User: A site that mixes greasy helical side chains with positive charges asks a binder to bury the former while accommodating the latter. My target, a DUF6922 domain-containing protein from Bacteroidota, poses that problem.

Target: MELSAFIFWDTDYTKIDWQKKARYVLERVVMFGTANDWRTSLKYYGKEKILSELQQSKILDAKCVSFLSCIFNVPKEDFRCYTNNQSENIHWNF

Starting 76-residue minibinder: SPLERRLERIWAQAIREIVGEVPDLDQRNVAPVLAMLMPEFIKLVSQAGIDRDSETVIKTLFELVNRFEREWKARH

Computed backbone of the complex, before any changes:
């Protein structure tokens, strides 16, 4: 697995366990990664793993939730960040 | 690629549709704007007979969203 190292600024990229830390990796890819990082992640983890990990994420912004909802065709209400997030910078349309 | 160029045109159409429906769109935060644009884009992709689940569509939408966000924030 080869991703952009610059999105993992807070850890040693060479020691990342792609399976054990899948949610952390996927959060960084969807928020800060390149389109190639996203494509690589889709191939490595698969749709079901990505969706299940990111639905449980506490740190996704509204843009990322909207993107994931749209491409995986699932309701925004299925994302923890959507149901629990009332920040002034996020006002999700219905 | 020809498909990527077609997807760029569909994105431009989605923007025109949303601009026509929402007054003062340019005064909104980027996240609500993208929340309207992404479903419209996917709707138009499907109407054009393009597989919305294809790698190219998903990758291109990711690129378009991030580009739109950068450009929008640069204007505001």
């Amino acid at each position: 697995m080869e991703l952009s190292a610059f999105i993992f600024w807070d850890t040693d990229y060479t020691k990342i366990d792609w399976q054990k830390k899948a949610r952390y990796v996927l959060e960084r890819v969807v928020m800060f990664g390149t389109a190639n990082d996203w494509r690589t992640s889709l191939k490595y983890y698969g749709k079901e793993k990505i969706l299940s990990e990111l639905q449980q994420s506490k740190i996704l912004d509204a843009k990322c939730v909207s993107f994931l909802s749209c491409i995986f065709n699932v309701p925004k209400e299925d994302f923890r960040c959507y149901t629990n997030n009332q920040s002034e910078n996020i006002h999700w349309n219905f | 690629s020809p498909l990527e160029r077609r997807l760029e045109r569909i994105w431009a159409q989605a923007i025109r549709e949303i601009v026509g429906e929402v007054p003062d769109l340019d005064q909104r935060n980027v996240a609500p704007v993208l929340a309207m644009l992404m479903p419209e884009f996917i709707k138009l992709v499907s109407q054009a007979g393009i597989d919305r689940d294809s790698e190219t569509v998903i990758k291109t939408l990711f690129e378009l969203v991030n580009r739109f966000e950068r450009e929008w924030k640069a204007r505001h």

How do they meet?

Advisor: Binder helices 2 and 3 and the loop between them cover a hydrophobic patch that includes target W38, F67, C70 and I71, bordered by target R39 and K63. All structures and outcomes here are computed predictions, plausible but unverified. Each mutant is compared with the working design, the best one so far.

User: Does R52M make the association less stable?

Advisor: Yes, it is predicted to be much less stable. In the binder's loop, R52 hydrogen-bonds to the backbone of target C70. A methionine side chain cannot donate that bond, which may be why the mutant has no reliable bound position.

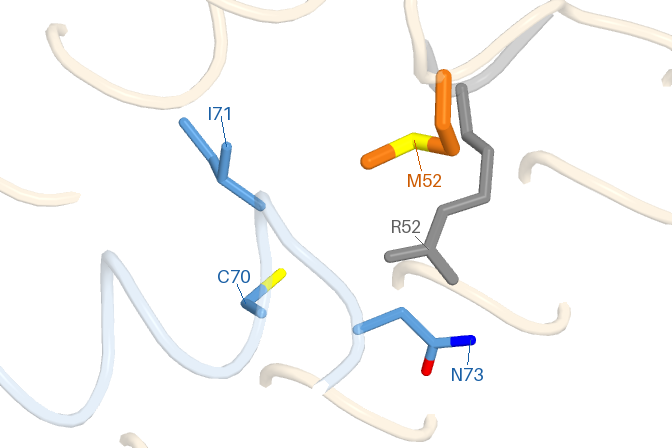
R52M beside target C70, I71 and N73, with the old side chain gray, the new one orange and target residues blue. Only one of the repeated predictions is pictured each time, with dashes for its possible hydrogen bonds; some don't hold up in repeat predictions, and the text doesn't count them.

User: Is M38W a stronger binder?

Advisor: No, it is modelled as far weaker. M38, on binder helix 2, rests against target S66, F67 and C70. With tryptophan the docking becomes uncertain, perhaps because rigid rings cannot follow a surface that flexible methionine fits.

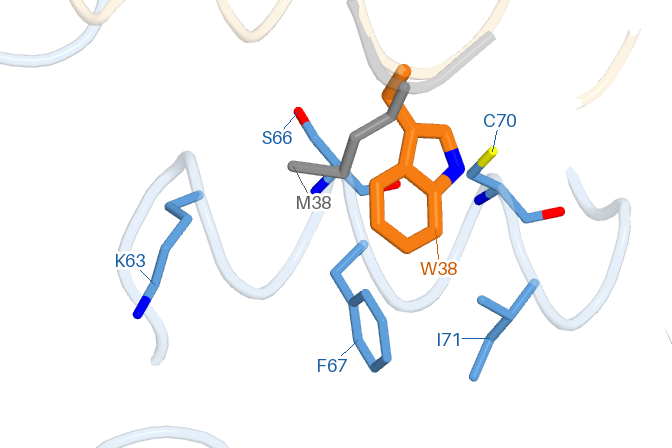
M38W overlaid on the earlier pose, near target S66, F67 and C70.

User: Is E55K beneficial, detrimental or neutral?

Advisor: Strongly detrimental, by prediction. E55, on binder helix 3, lies against target R39 and forms a salt bridge with it. Lysine plausibly turns attraction into repulsion, and no dependable complex emerges.

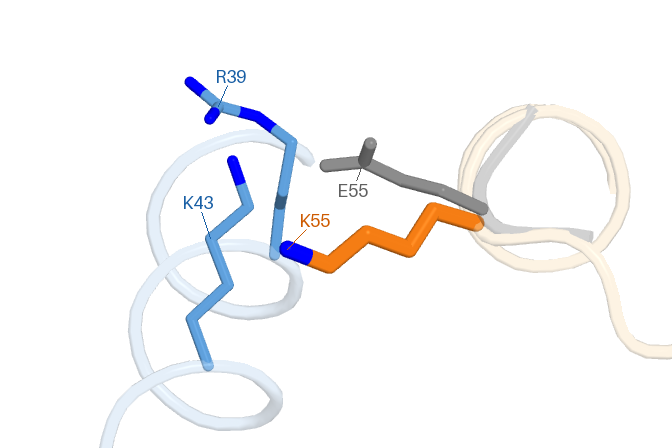
E55K overlaid on the earlier pose, near target R39 and K43.

User: How does L61F+N66L compare with the working design?

Advisor: It probably underperforms by a wide margin. On binder helix 3, L61 touches target F67, while N66 hydrogen-bonds to target K63. One substitution adds bulk and the other removes a polar amide. The mutant's placement is unresolved, and the pair cannot show which matters more.

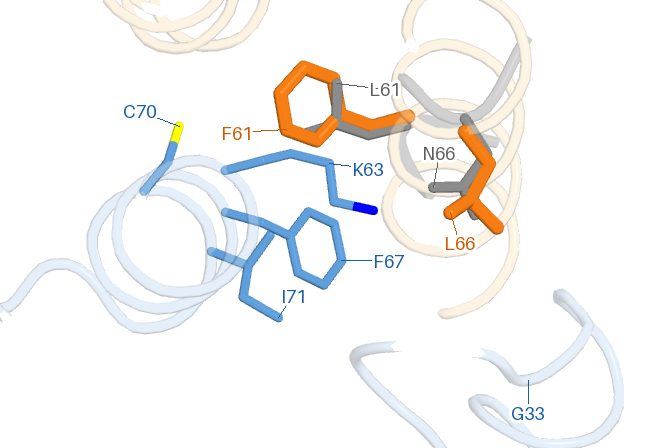
L61F+N66L overlaid on the earlier pose, near target K63, F67 and I71.

User: Which way does M38V shift affinity?

Advisor: Sharply downward, in the prediction, with no clear binding arrangement. Short, branched valine may fail to reach target S66, F67 and C70, and it suits helices less well. Since tryptophan also fares poorly, binder position 38 seems to need reach together with flexibility.

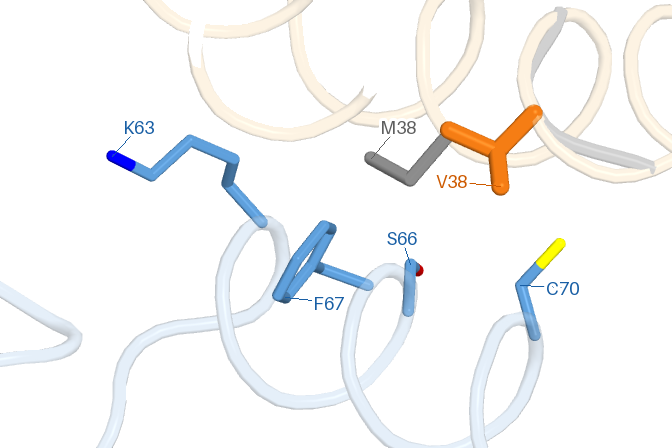
M38V overlaid on the earlier pose, near target S66, F67 and C70.

User: Does R52Q bind less or more avidly than the working design?

Advisor: Far less avidly, as computed. Glutamine can donate hydrogen bonds, yet the mutant finds no convincing fit. Being shorter than arginine and uncharged, it may not sustain the link from the binder loop to the backbone of target C70.

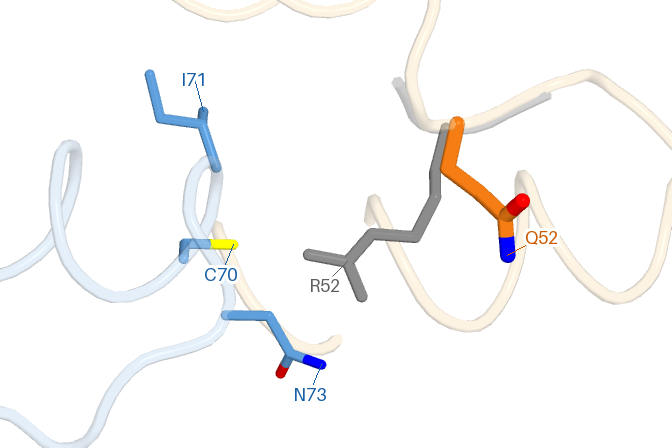
R52Q overlaid on the earlier pose, near target C70, I71 and N73.

User: Does R52Y+L61I destabilize the association?

Advisor: Yes, a large loss of stability is expected. Tyrosine replaces the arginine bonded to target C70, and isoleucine moves the branch point of the side chain touching target F67. Neither new residue can be placed reliably, and their effects cannot be separated.

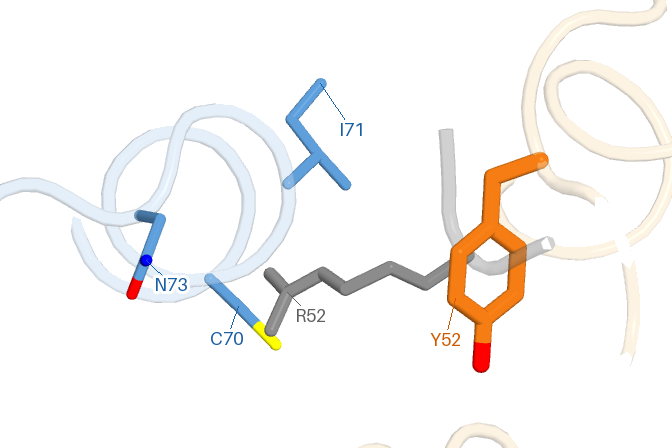
R52Y overlaid on the earlier pose, near target C70, I71 and N73.

User: Does F62V make a stronger binder?

Advisor: No, its predicted binding is much weaker. F62, on binder helix 3, nestles among target V30, G33, T34, A35, W38 and F67. Valine is hydrophobic too, but probably leaves much of that space empty, and the mutant has no well-defined docking.

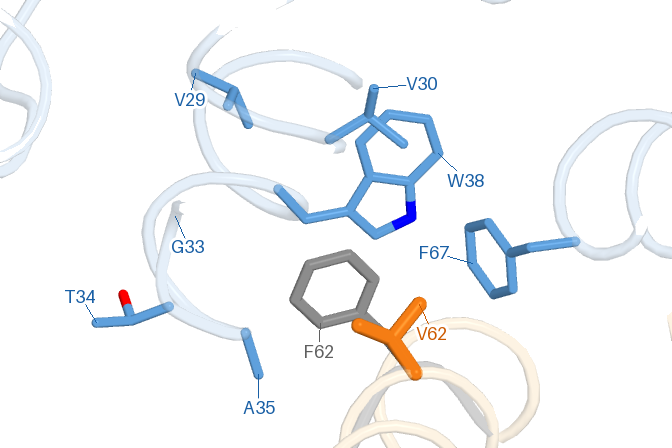
F62V overlaid on the earlier pose, near target V30, A35, W38 and F67.

User: Which label fits R52I: beneficial, detrimental or neutral?

Advisor: Detrimental, heavily so in the model, with the bound geometry left uncertain. Isoleucine's side chain offers no hydrogen bond to target C70. Together, the substitutions at binder position 52 suggest that both length and a hydrogen-donating tip matter. The starting sequence remains the working design.

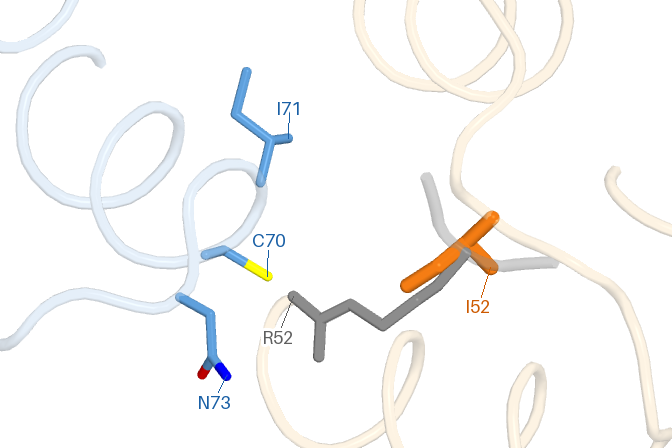
R52I overlaid on the earlier pose, near target C70, I71 and N73.

User: Evaluate I58Y against the working design.

Advisor: It probably outperforms it by a wide margin. I58, on binder helix 3, contacts target W38 and I71. Tyrosine keeps I71, reaches target L42 and F72, and makes a backbone hydrogen bond with W38. Elsewhere, binder R52 gains a hydrogen bond to the backbone of target I71, binder K59 meets target R39, and binder L61 meets target I71. This suggests that the surrounding region seats more closely. I58Y is carried forward.

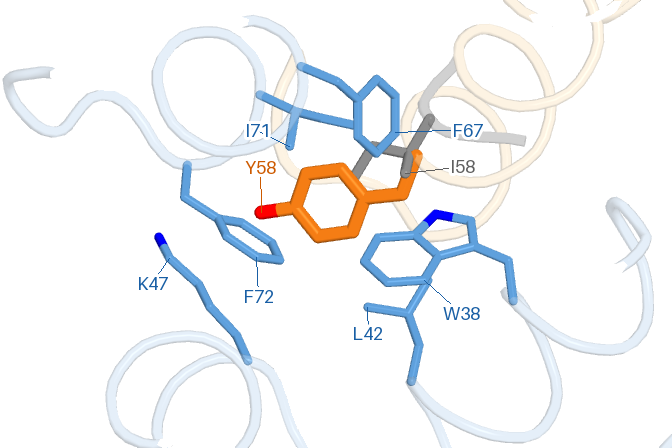
I58Y among target W38, L42, I71 and F72.

User: In which direction does L61F alone move affinity?

Advisor: Downward, with a steep predicted drop. Binder L61 now lies against target F67 and I71, where a phenyl ring may be too bulky. The mutant cannot be positioned with confidence, so in this background L61F is harmful even without N66L.

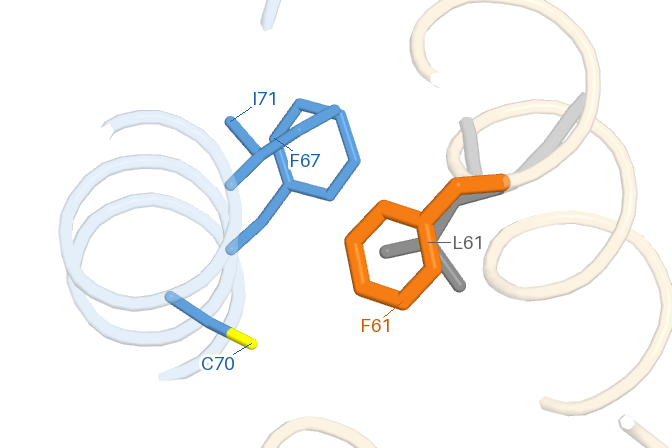
L61F overlaid on the earlier pose, near target F67, C70 and I71.

User: Does Y58L bind less or more avidly?

Advisor: More avidly, by prediction. Leucine retains the backbone hydrogen bond with target W38 and the contacts with target L42 and I71. It gives up target F72, and binder L61 loses target I71, so the contacts do not explain the gain. An aromatic ring is apparently unnecessary here, and leucine's preference for helices may help. L58 enters the working design.

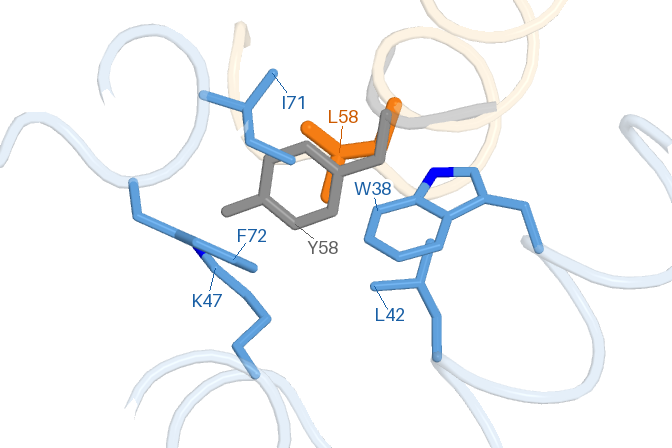
Y58L among target W38, L42, I71 and F72.

User: Is the association less stable with E63Y?

Advisor: Yes, computed stability falls greatly, and the binder has no settled placement. E63, on binder helix 3, touches only target A35, which hardly explains so large an effect. The added bulk or the loss of negative charge near a basic surface could contribute.

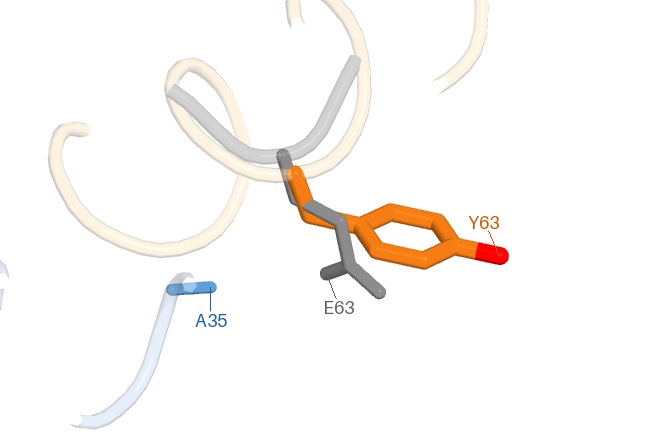
E63Y overlaid on the earlier pose, near target A35.

User: Is L34E a stronger binder?

Advisor: No, it is expected to be far weaker. L34, on binder helix 2, only grazes target K63. Glutamate could in principle pair with that lysine, but no trustworthy complex results. So faint a contact does not account for the loss; leucine may instead support the binder's own fold.

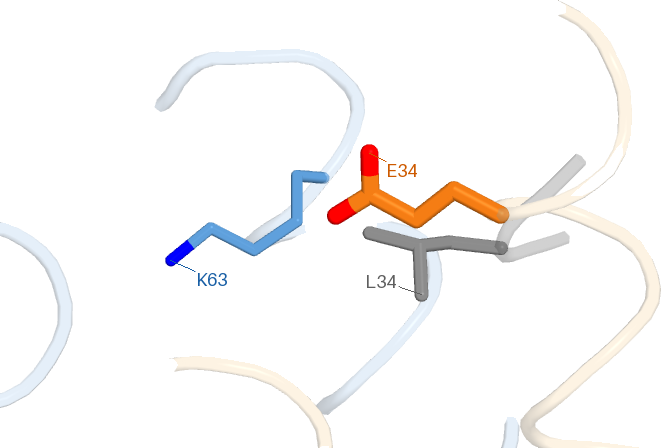
L34E overlaid on the earlier pose, near target K63.

User: Is E55P+K59V beneficial, detrimental or neutral?

Advisor: Beneficial, as modelled. In the working design, binder E55 touches target R39 and K43, its salt bridge now going to K43, while binder K59 touches target A35 and R39. Afterward, P55 has no persistent target contact, V59 keeps R39, and binder R52 gains contact with target N73. Proline may suit the beginning of helix 3, and removing lysine may ease repulsion from R39, but neither substitution can be credited alone. Both are carried forward.

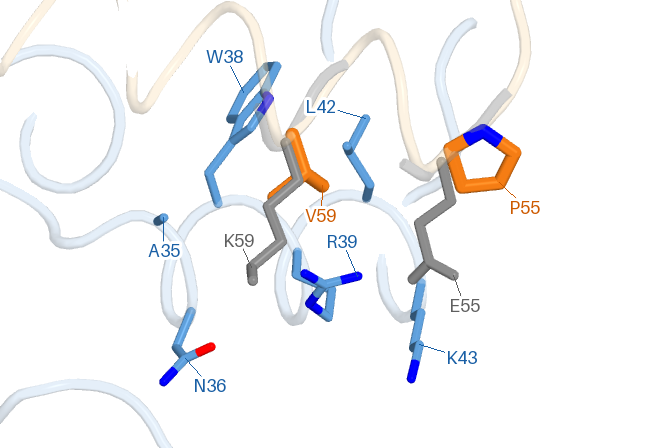
E55P+K59V near target A35, R39, L42 and K43.

User: How does R52L+L61F fare against the working design?

Advisor: It probably falls far short, and its binding geometry is unclear. Leucine replaces the binder arginine that bonds to target C70 and touches target N73, while phenylalanine enlarges the side chain against target F67. The loss agrees with earlier mutants at both positions, though each substitution's share is unknown.

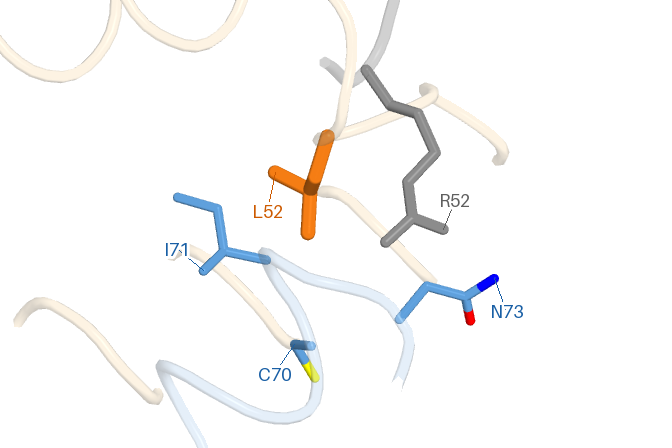
R52L near target C70, I71 and N73.

User: Which design is best overall?

Advisor: The one carrying E55P+I58L+K59V, which is predicted to bind far better than the start and has a confidently modelled interface.

Its sequence: SPLERRLERIWAQAIREIVGEVPDLDQRNVAPVLAMLMPEFIKLVSQAGIDRDSPTVLVTLFELVNRFEREWKARH

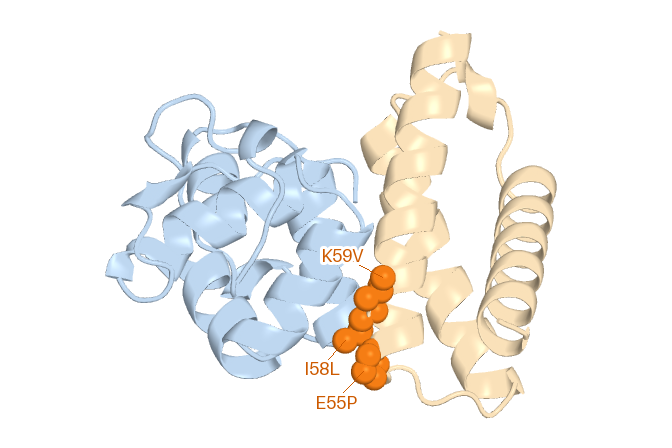
The whole final complex, with the target pale blue, the binder pale orange and the side chains changed by E55P+I58L+K59V as orange spheres.

User: What does this target want from a binder?

Advisor: The predictions favor a closely fitted hydrophobic core. That means a large ring at binder F62 against target V30, W38 and F67, flexible M38 against target S66, F67 and C70, and modestly sized L61 beside target F67. At binder position 58, leucine does best and tyrosine also beats isoleucine, both reaching target L42.

Around that core, they favor binder R52 bonding to the backbone of target C70, and keeping binder L34 and E63, for less evident reasons. Binder N66 and E69 give target K63 polar partners, though neither is varied alone. Binder P55 and V59 are favored as a pair, so the salt bridge at 55 appears dispensable in that combination.

The changes to avoid, by these predictions, are replacing the arginine at binder position 52, shrinking the ring at 62, putting tryptophan or valine at 38, adding an aromatic ring at 61 or 63, introducing glutamate at 34, and placing lysine at 55 near the target's positive charges.